Biochemist: The target is a PqqD family protein from Bacteroidota: MRLKRKLAISENGFIFDPTTGESFSTNNEGIEIIQLLNQQKSDEEIKKYFIENYDIDETGFERSYLDFVTTLRYFNLIEDEQN

The starting nanobody, numbered sequentially along its chain, is: QVQLVESGGGLVQAGGSLRLSCAASGRNLSTYSFGWFRQAQGKEREFVATIYASGFLMYYTNSVKGRFTISRDDATNTVYLQMNSLKPEDTAIYYCAATSRFTARTLREPEDYDYWGQGTQVTVSS

The predicted pose of the binder on its target:
Amino acid sequence: MRLKRKLAISENGFIFDPTTGESFSTNNEGIEIIQLLNQQKSDEEIKKYFIENYDIDETGFERSYLDFVTTLRYFNLIEDEQN
Amino acid sequence: QVQLVESGGGLVQAGGSLRLSCAASGRNLSTYSFGWFRQAQGKEREFVATIYASGFLMYYTNSVKGRFTISRDDATNTVYLQMNSLKPEDTAIYYCAATSRFTARTLREPEDYDYWGQGTQVTVSS
Repeated sequence: MRLKRKLAISENGFIFDPTTGESFSTNNEGIEIIQLLNQQKSDEEIKKYFIENYDIDETGFERSYLDFVTTLRYFNLIEDEQN
Repeated sequence: QVQLVESGGGLVQAGGSLRLSCAASGRNLSTYSFGWFRQAQGKEREFVATIYASGFLMYYTNSVKGRFTISRDDATNTVYLQMNSLKPEDTAIYYCAATSRFTARTLREPEDYDYWGQGTQVTVSS
């Protein structure tokens, strides 16, 4: 899965959707997650990256990651992939 | 139950900065999204900012974008609103709000939130 290609995403974590005129902000961790999603990494690959590169709790990361992706989908920021 | 206590309000000159804190207490606070609202004298309570439960995504009303930053510290269960480049029109009582309900709601309306603090006054002099 990836974010929609039309989004303007800044290095500072500013996200602008020109279709809706909506803007959001994300933090440094969110920027890294978005970069990995846009490289089409799987949920498991992203989790592994964070656990290996940061001193974090695995279960806590999984919850925060799923909440993040769910929120991105709710605001229609995720590109639908063809089945 | 969730209880919210705001602090950090005060008097500041235009162009100045303040950091508001919202101390949250309760169970399973990591599943909660938090918001800041404000109410100027004679006006309705208006949305300022939201930080979603993940802690990775935030949304701001247009008049504060680039000036205000919402953040959370899950270790202390505290939500912050850093307010920079303050203007007289930012004068209001600021309220912290919380909800564990993430449904088909934007969390930009007071009705989206279940728990509220009592507010802290911010006054920006010209």

Structural biologist: All structures and outcomes here are computed predictions, untested by experiment.

Biochemist: Does F56Q/L57T/Y59S/R105L in the binder improve or worsen predicted binding?

Structural biologist: It worsens it greatly, leaving no reliable pose. In the parent's CDR2, F56 nestles among target E29, I33, S64 and F68, L57 touches F24, F68, T71 and L72, and Y59 lies against S23 and F24. R105 in CDR3 only grazes target Y74. Polar replacements probably strip away too much hydrophobic contact.

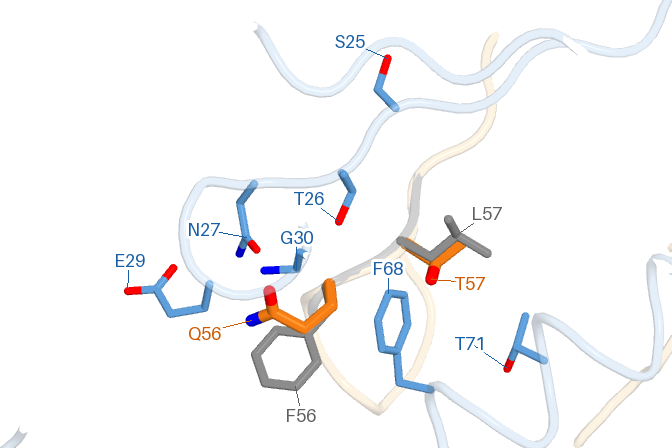
F56Q and L57T overlaid on the parent's pose near target N27, F68 and T71, with old side chains gray, new ones orange and target residues blue. The close-ups each come from a single predicted structure, whose polar contacts are dashed; the text follows the consensus of the predictions, so the two can differ.

Biochemist: Does F56G/Y59H/F102L/R108E show enhanced predicted affinity over the parent?

Structural biologist: No, sharply diminished, with no dependable placement. Glycine removes the F56 ring, histidine alters the Y59 contact, and R108E turns a salt bridge with target E22 into potential repulsion. F102 has no steady contact to lose. The effects can't be separated.

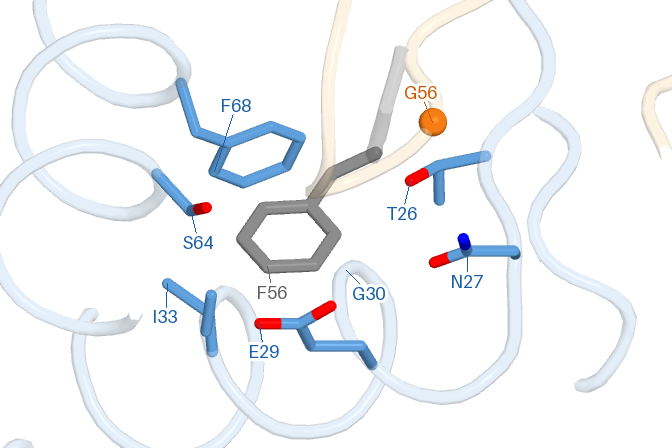
F56G beside target I33, S64 and F68.

Biochemist: If the binder carried F56Y/M58Q/R108Y, would modelled binding get stronger?

Structural biologist: No, it would weaken greatly, and the pose becomes uncertain. Position 56 gains a hydroxyl in partly hydrophobic surroundings, and 108 loses its charge. M58 pairs its backbone with target S25 and rests on S25 and T26, where glutamine may fit less well.

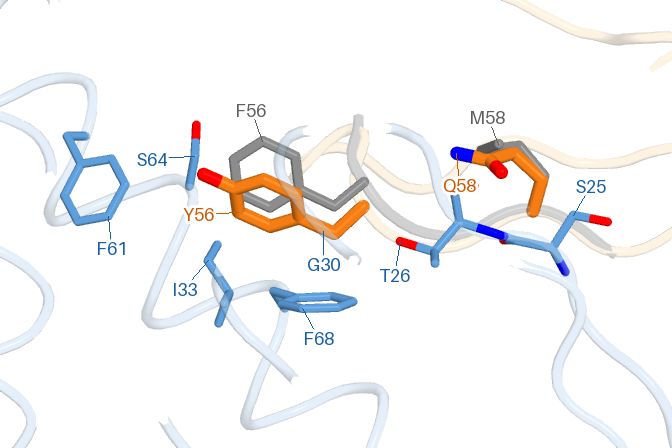
F56Y and M58Q overlaid on the parent's pose near target S25, T26, I33 and F68.

Biochemist: True or false: S30R/R101K/R105G is predicted to outperform the parent.

Structural biologist: True, and it becomes the parent. In CDR1, S30 has no steady contact, whereas the longer arginine hydrogen-bonds to target S64. Position 101 still has no steady partner, and 105 still just brushes target Y74. The new bond is a plausible cause, though not an isolated one.

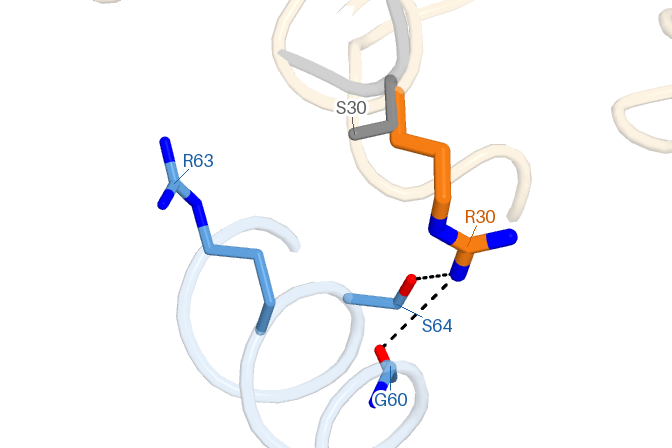
S30R with target G60, R63 and S64.

Biochemist: Is S54R/G55N/T106M expected to help or hurt binding?

Structural biologist: To hurt it badly. In CDR2, little S54 fits against target S64, D67 and F68. Arginine instead forms a salt bridge with D67, but approaches the like-charged R63. N55 loses glycine's backbone hydrogen bond to target N27, while M106 in CDR3 adds Y74 to its F75 contact. The gains apparently can't offset a disturbed CDR2 turn.

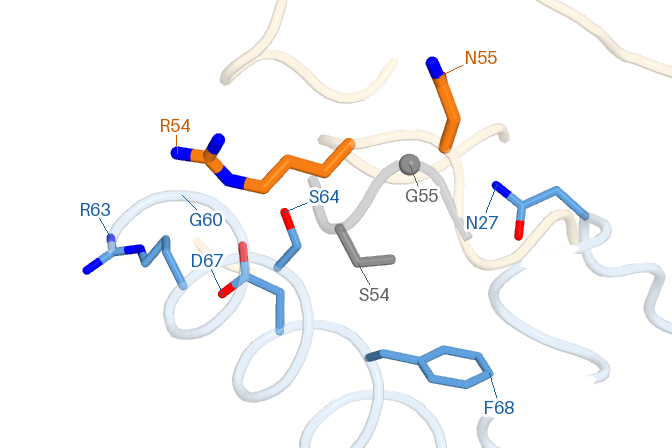
S54R and G55N near target N27, R63 and D67.

Biochemist: Is computed affinity enhanced in Y52S/G55N/F102S?

Structural biologist: No, it falls steeply, and no convincing complex emerges. In this parent, Y52 in CDR2 covers target T71 and F75, and F102 in CDR3 meets T70 and T71. Serines can't cover that helix face as rings do, and asparagine may strain the turn at 55.

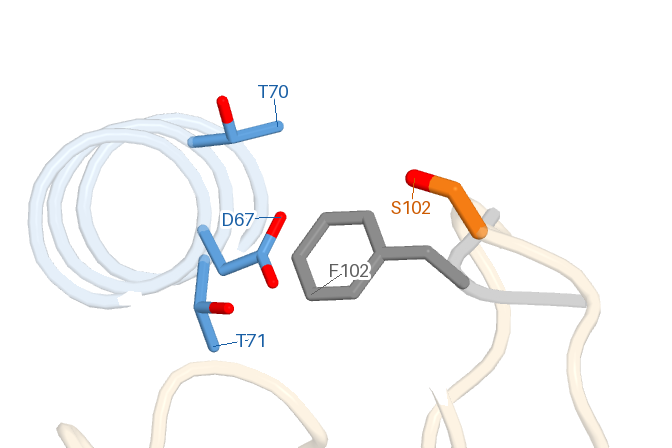
F102S overlaid on the parent's pose beside target D67, T70 and T71.

Biochemist: Would R30Y/S54P/G55R/Y59I strengthen predicted binding?

Structural biologist: No, it would be much weaker, without a trustworthy pose. The mutant gives up the arginine that bonds to target S64 and the ring against S23 and F24. Proline at 54 and arginine at 55 also restrict the backbone, which could distort the turn.

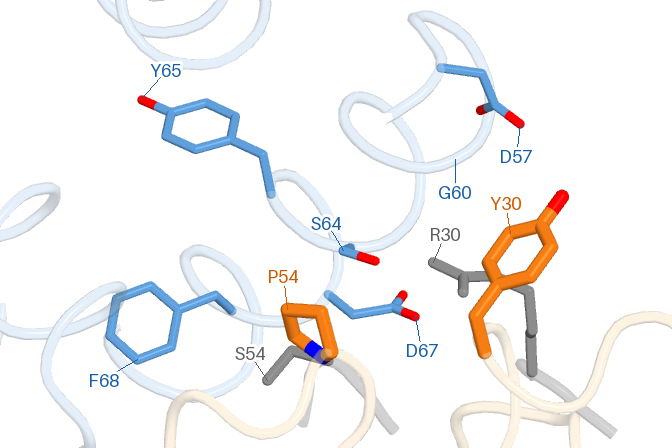
S54P and R30Y near target G60, S64, D67 and F68.

Biochemist: True or false: L29F/T31S/A104L should beat the parent in the predictions.

Structural biologist: True, by a wide margin, so we carry it forward. A104 in CDR3 has no steady contact here, but leucine reaches target Y74, a good hydrophobic partner. Neither F29 nor S31 in CDR1 holds the target. Binder K101 gains a salt bridge with D67 and G105 a backbone hydrogen bond to Y74, though some contacts with target T26, F24 and T70 lapse. A better-seated CDR3 may explain the gain.

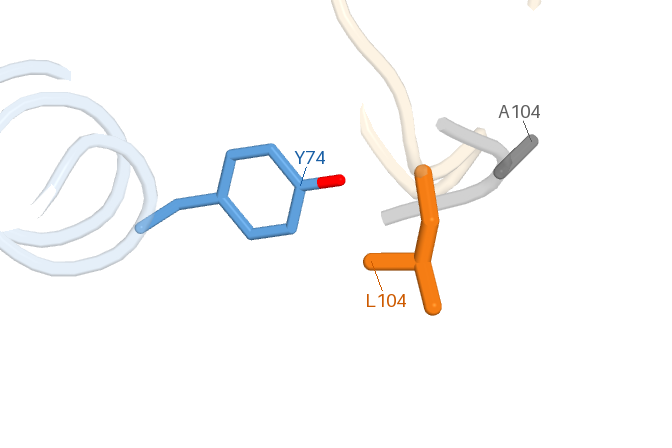
A104L beside target Y74.

Biochemist: Does A53Y/S54K/L57D raise or lower predicted affinity?

Structural biologist: It lowers it drastically, and the binder has no reliable position. A53 only skims target D67 and S54 sits against D67 and F68, so larger residues may crowd CDR2. Aspartate at 57 would put a charge where leucine meets target F24 and F68, which is usually costly.

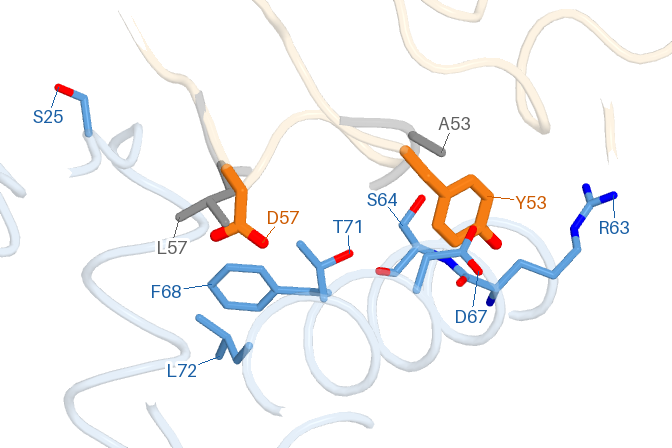
L57D and A53Y overlaid on the parent's pose near target D67, F68 and L72.

Biochemist: Does S54Q/F56I/Y59N show enhanced binding in the model?

Structural biologist: No, greatly diminished, with the docking unresolved. Isoleucine is hydrophobic, but may not fill the space F56 occupies between target G30, I33 and F68. Glutamine also enlarges position 54, and asparagine removes the ring beside target S23.

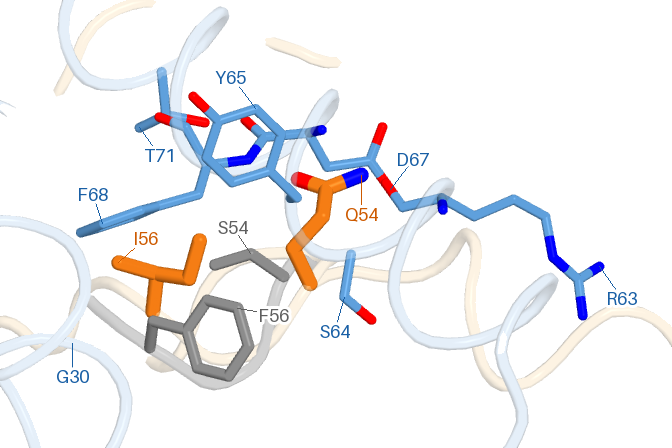
F56I and S54Q overlaid on the parent's pose near target G30, D67 and F68.

Biochemist: With S54F/F56V/R108N, would predicted binding get stronger?

Structural biologist: No, far weaker, again without a credible pose. The mutant puts a ring at the snug position 54, shrinks 56 and removes the charge that pairs with target E22. An aromatic nearby doesn't seem to substitute for F56.

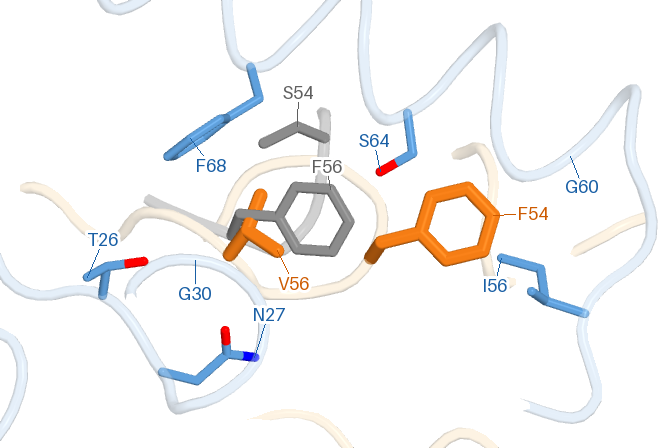
F56V and S54F near target N27, G30, S64 and F68.

Biochemist: True or false: N28D/T103N/R108T/P110V is expected to outperform the parent.

Structural biologist: True, and it is our new parent. R108 loses its salt bridge with target E22, and none of the new residues, in CDR1 or CDR3, contacts the target steadily. Binder Y59 now hydrogen-bonds to E22 and R30 leans on R63, while G105 loses its bond to Y74. The salt bridge is dispensable here, but the contacts don't clearly explain the gain.

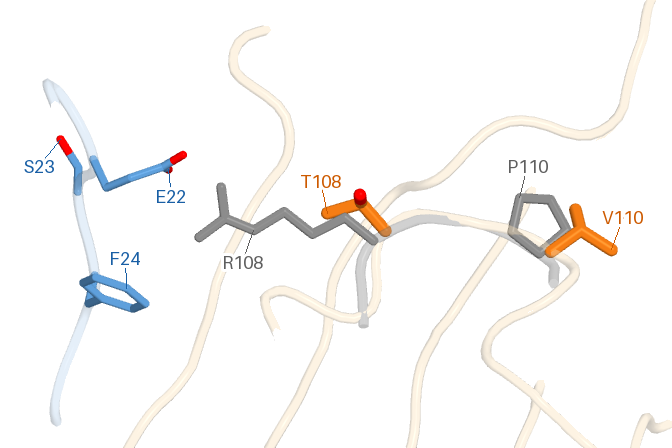
R108T and P110V with target E22, S23 and F24.

Biochemist: Does A53K/L104V/G105E improve or worsen modelled binding?

Structural biologist: It worsens it considerably. K53 rests on target D67, but binder K101 loses its close fit there and R30 leaves R63. The shorter V104 hardly reaches target Y74, and E105 only brushes F75. Losing leucine's reach probably contributes.

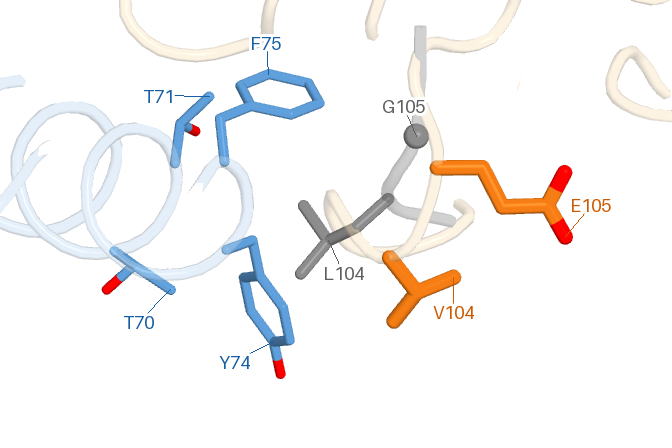
L104V and G105E near target Y74 and F75.

Biochemist: Is predicted affinity higher for Y52W/F56T/M58T/G105L?

Structural biologist: No, much lower, and no pose is dependable. Threonines shorten both the side chain between the target's helices, at 56, and the one along target S25 to N27, at 58. Tryptophan may be too large against T71 and F75. G105 has only glancing contacts to lose.

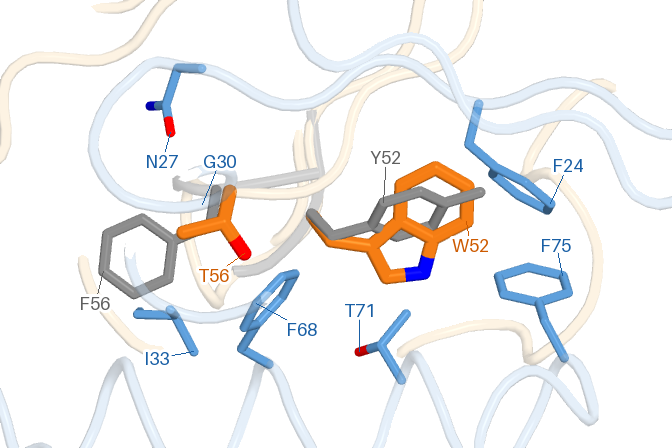
F56T and Y52W overlaid on the parent's pose near target I33, F68, T71 and F75.

Biochemist: If the binder carried R30S/K101S/G105K, would computed binding strengthen?

Structural biologist: No, it would weaken, though less severely. R30 hydrogen-bonds to target S64 and the G60 backbone; serine bonds to R63 instead. S101 loses the salt bridge with D67, and K105 stays peripheral. New backbone bonds to target T26 and Y74 don't compensate, suggesting that the long basic side chains at 30 and 101 are useful.

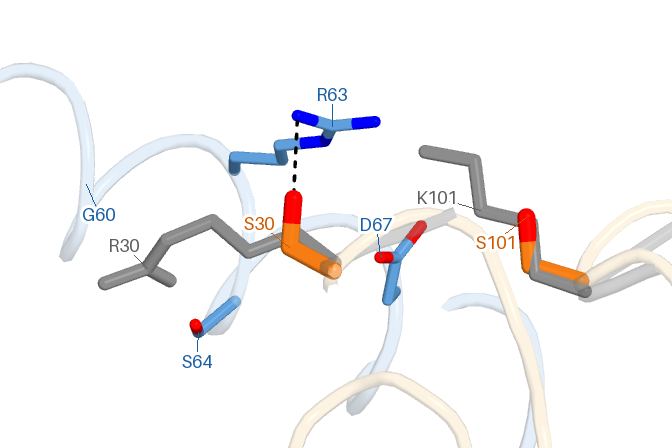
R30S and K101S near target G60, R63, S64 and D67.

Biochemist: True or false: F56Y/L57T/L104E would bind better than the parent in the predictions.

Structural biologist: False, it would fall far behind. Y56 keeps phenylalanine's contacts, so the ring can be accommodated. But T57 loses target F24 and L72, keeping F68 and adding T71, and E104 leaves Y74. Binder R30 also loses its hydrogen bonds. Lost hydrophobic contact at 57 and 104 is a likely contributor.

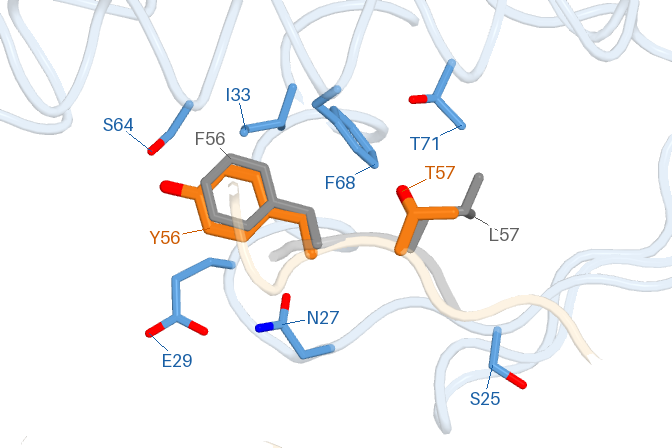
F56Y and L57T near target I33, F68 and T71.

Biochemist: Is R30G/Y59F/L104F/G105N predicted to bind better or worse?

Structural biologist: Much worse. Glycine at 30 loses the bonds to target G60 and S64. F59 still lies on target S23 and F24, but lacks the hydroxyl to bond with E22. F104 touches T70 and Y74, while N105 remains marginal. The missing polar contacts seem to outweigh the larger residue at 104.

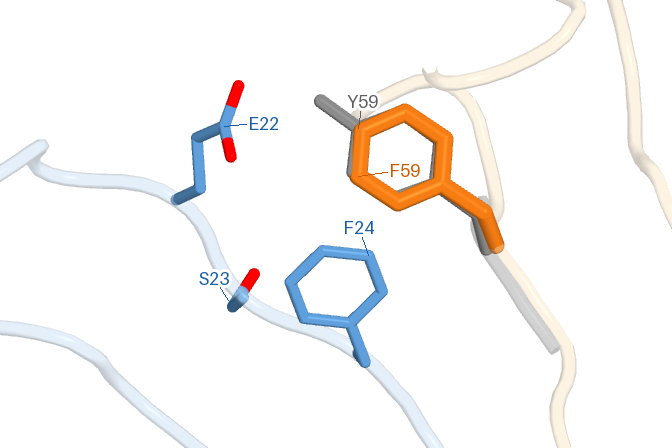
Y59F beside target E22, S23 and F24.

Biochemist: Does R30T/A53Y/K101N/L104F show enhanced predicted affinity?

Structural biologist: No, heavily diminished. T30 and N101 let go of the target's G60 to D67 stretch, although Y53 now lies against R63 and D67. F104 meets T70 instead of Y74, and binder S54 slips off F68. Added aromatic bulk apparently can't replace the lost polar anchors.

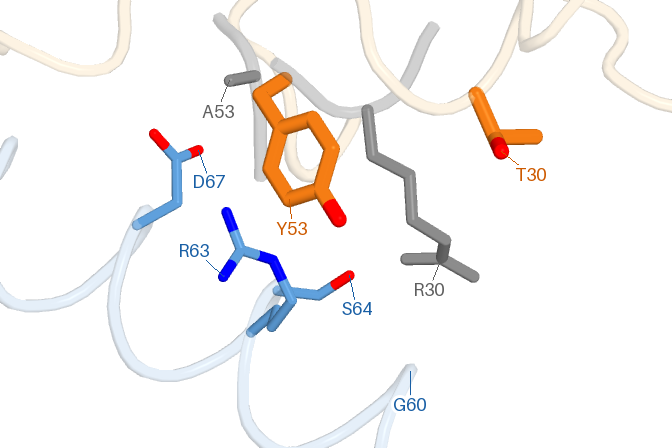
R30T and A53Y near target R63, S64 and D67.

Biochemist: Would R30T/S54R/F56Q/L104V make modelled binding stronger?

Structural biologist: No, far weaker, with no reliable arrangement. It shortens the residues reaching target S64 and Y74, enlarges 54 and replaces the F56 ring with a polar amide. Any of these could contribute.

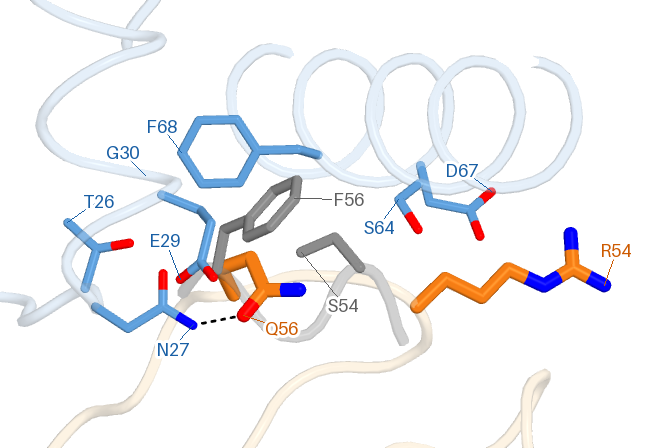
F56Q and S54R near target N27, S64, D67 and F68.

Biochemist: Which design is best overall?

Structural biologist: The one combining S30R/R101K/R105G, L29F/T31S/A104L and N28D/T103N/R108T/P110V. It has a confidently modelled interface and is predicted to bind far better than the start: QVQLVESGGGLVQAGGSLRLSCAASGRDFRSYSFGWFRQAQGKEREFVATIYASGFLMYYTNSVKGRFTISRDDATNTVYLQMNSLKPEDTAIYYCAATSKFNLGTLTEVEDYDYWGQGTQVTVSS

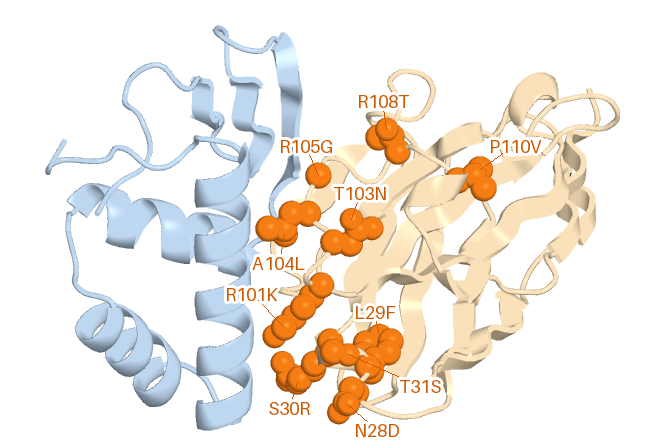
The whole final complex, with the target pale blue, the binder pale orange and side chains that differ from the start as orange spheres.

Biochemist: What does this target want from a binder?

Structural biologist: The predictions favor keeping CDR2 intact: F56 against target I33 and F68, L57 against F24, F68 and L72, and Y52 over T71 and F75. They favor small residues at 53 to 55, the backbones of 55, 56 and 58 bonding to target N27 and S25, and tyrosine at 59 reaching E22.

Around that core, they favor arginine at 30 for target G60 and S64, lysine at 101 for D67, leucine at 104 for Y74, and keeping T106 against F75. They disfavor bulk in the CDR2 turn, losing the ring at 56, polar residues at 57, and shortening 30, 101 or 104. Every mutant changes several positions, so these single-residue preferences remain inferences.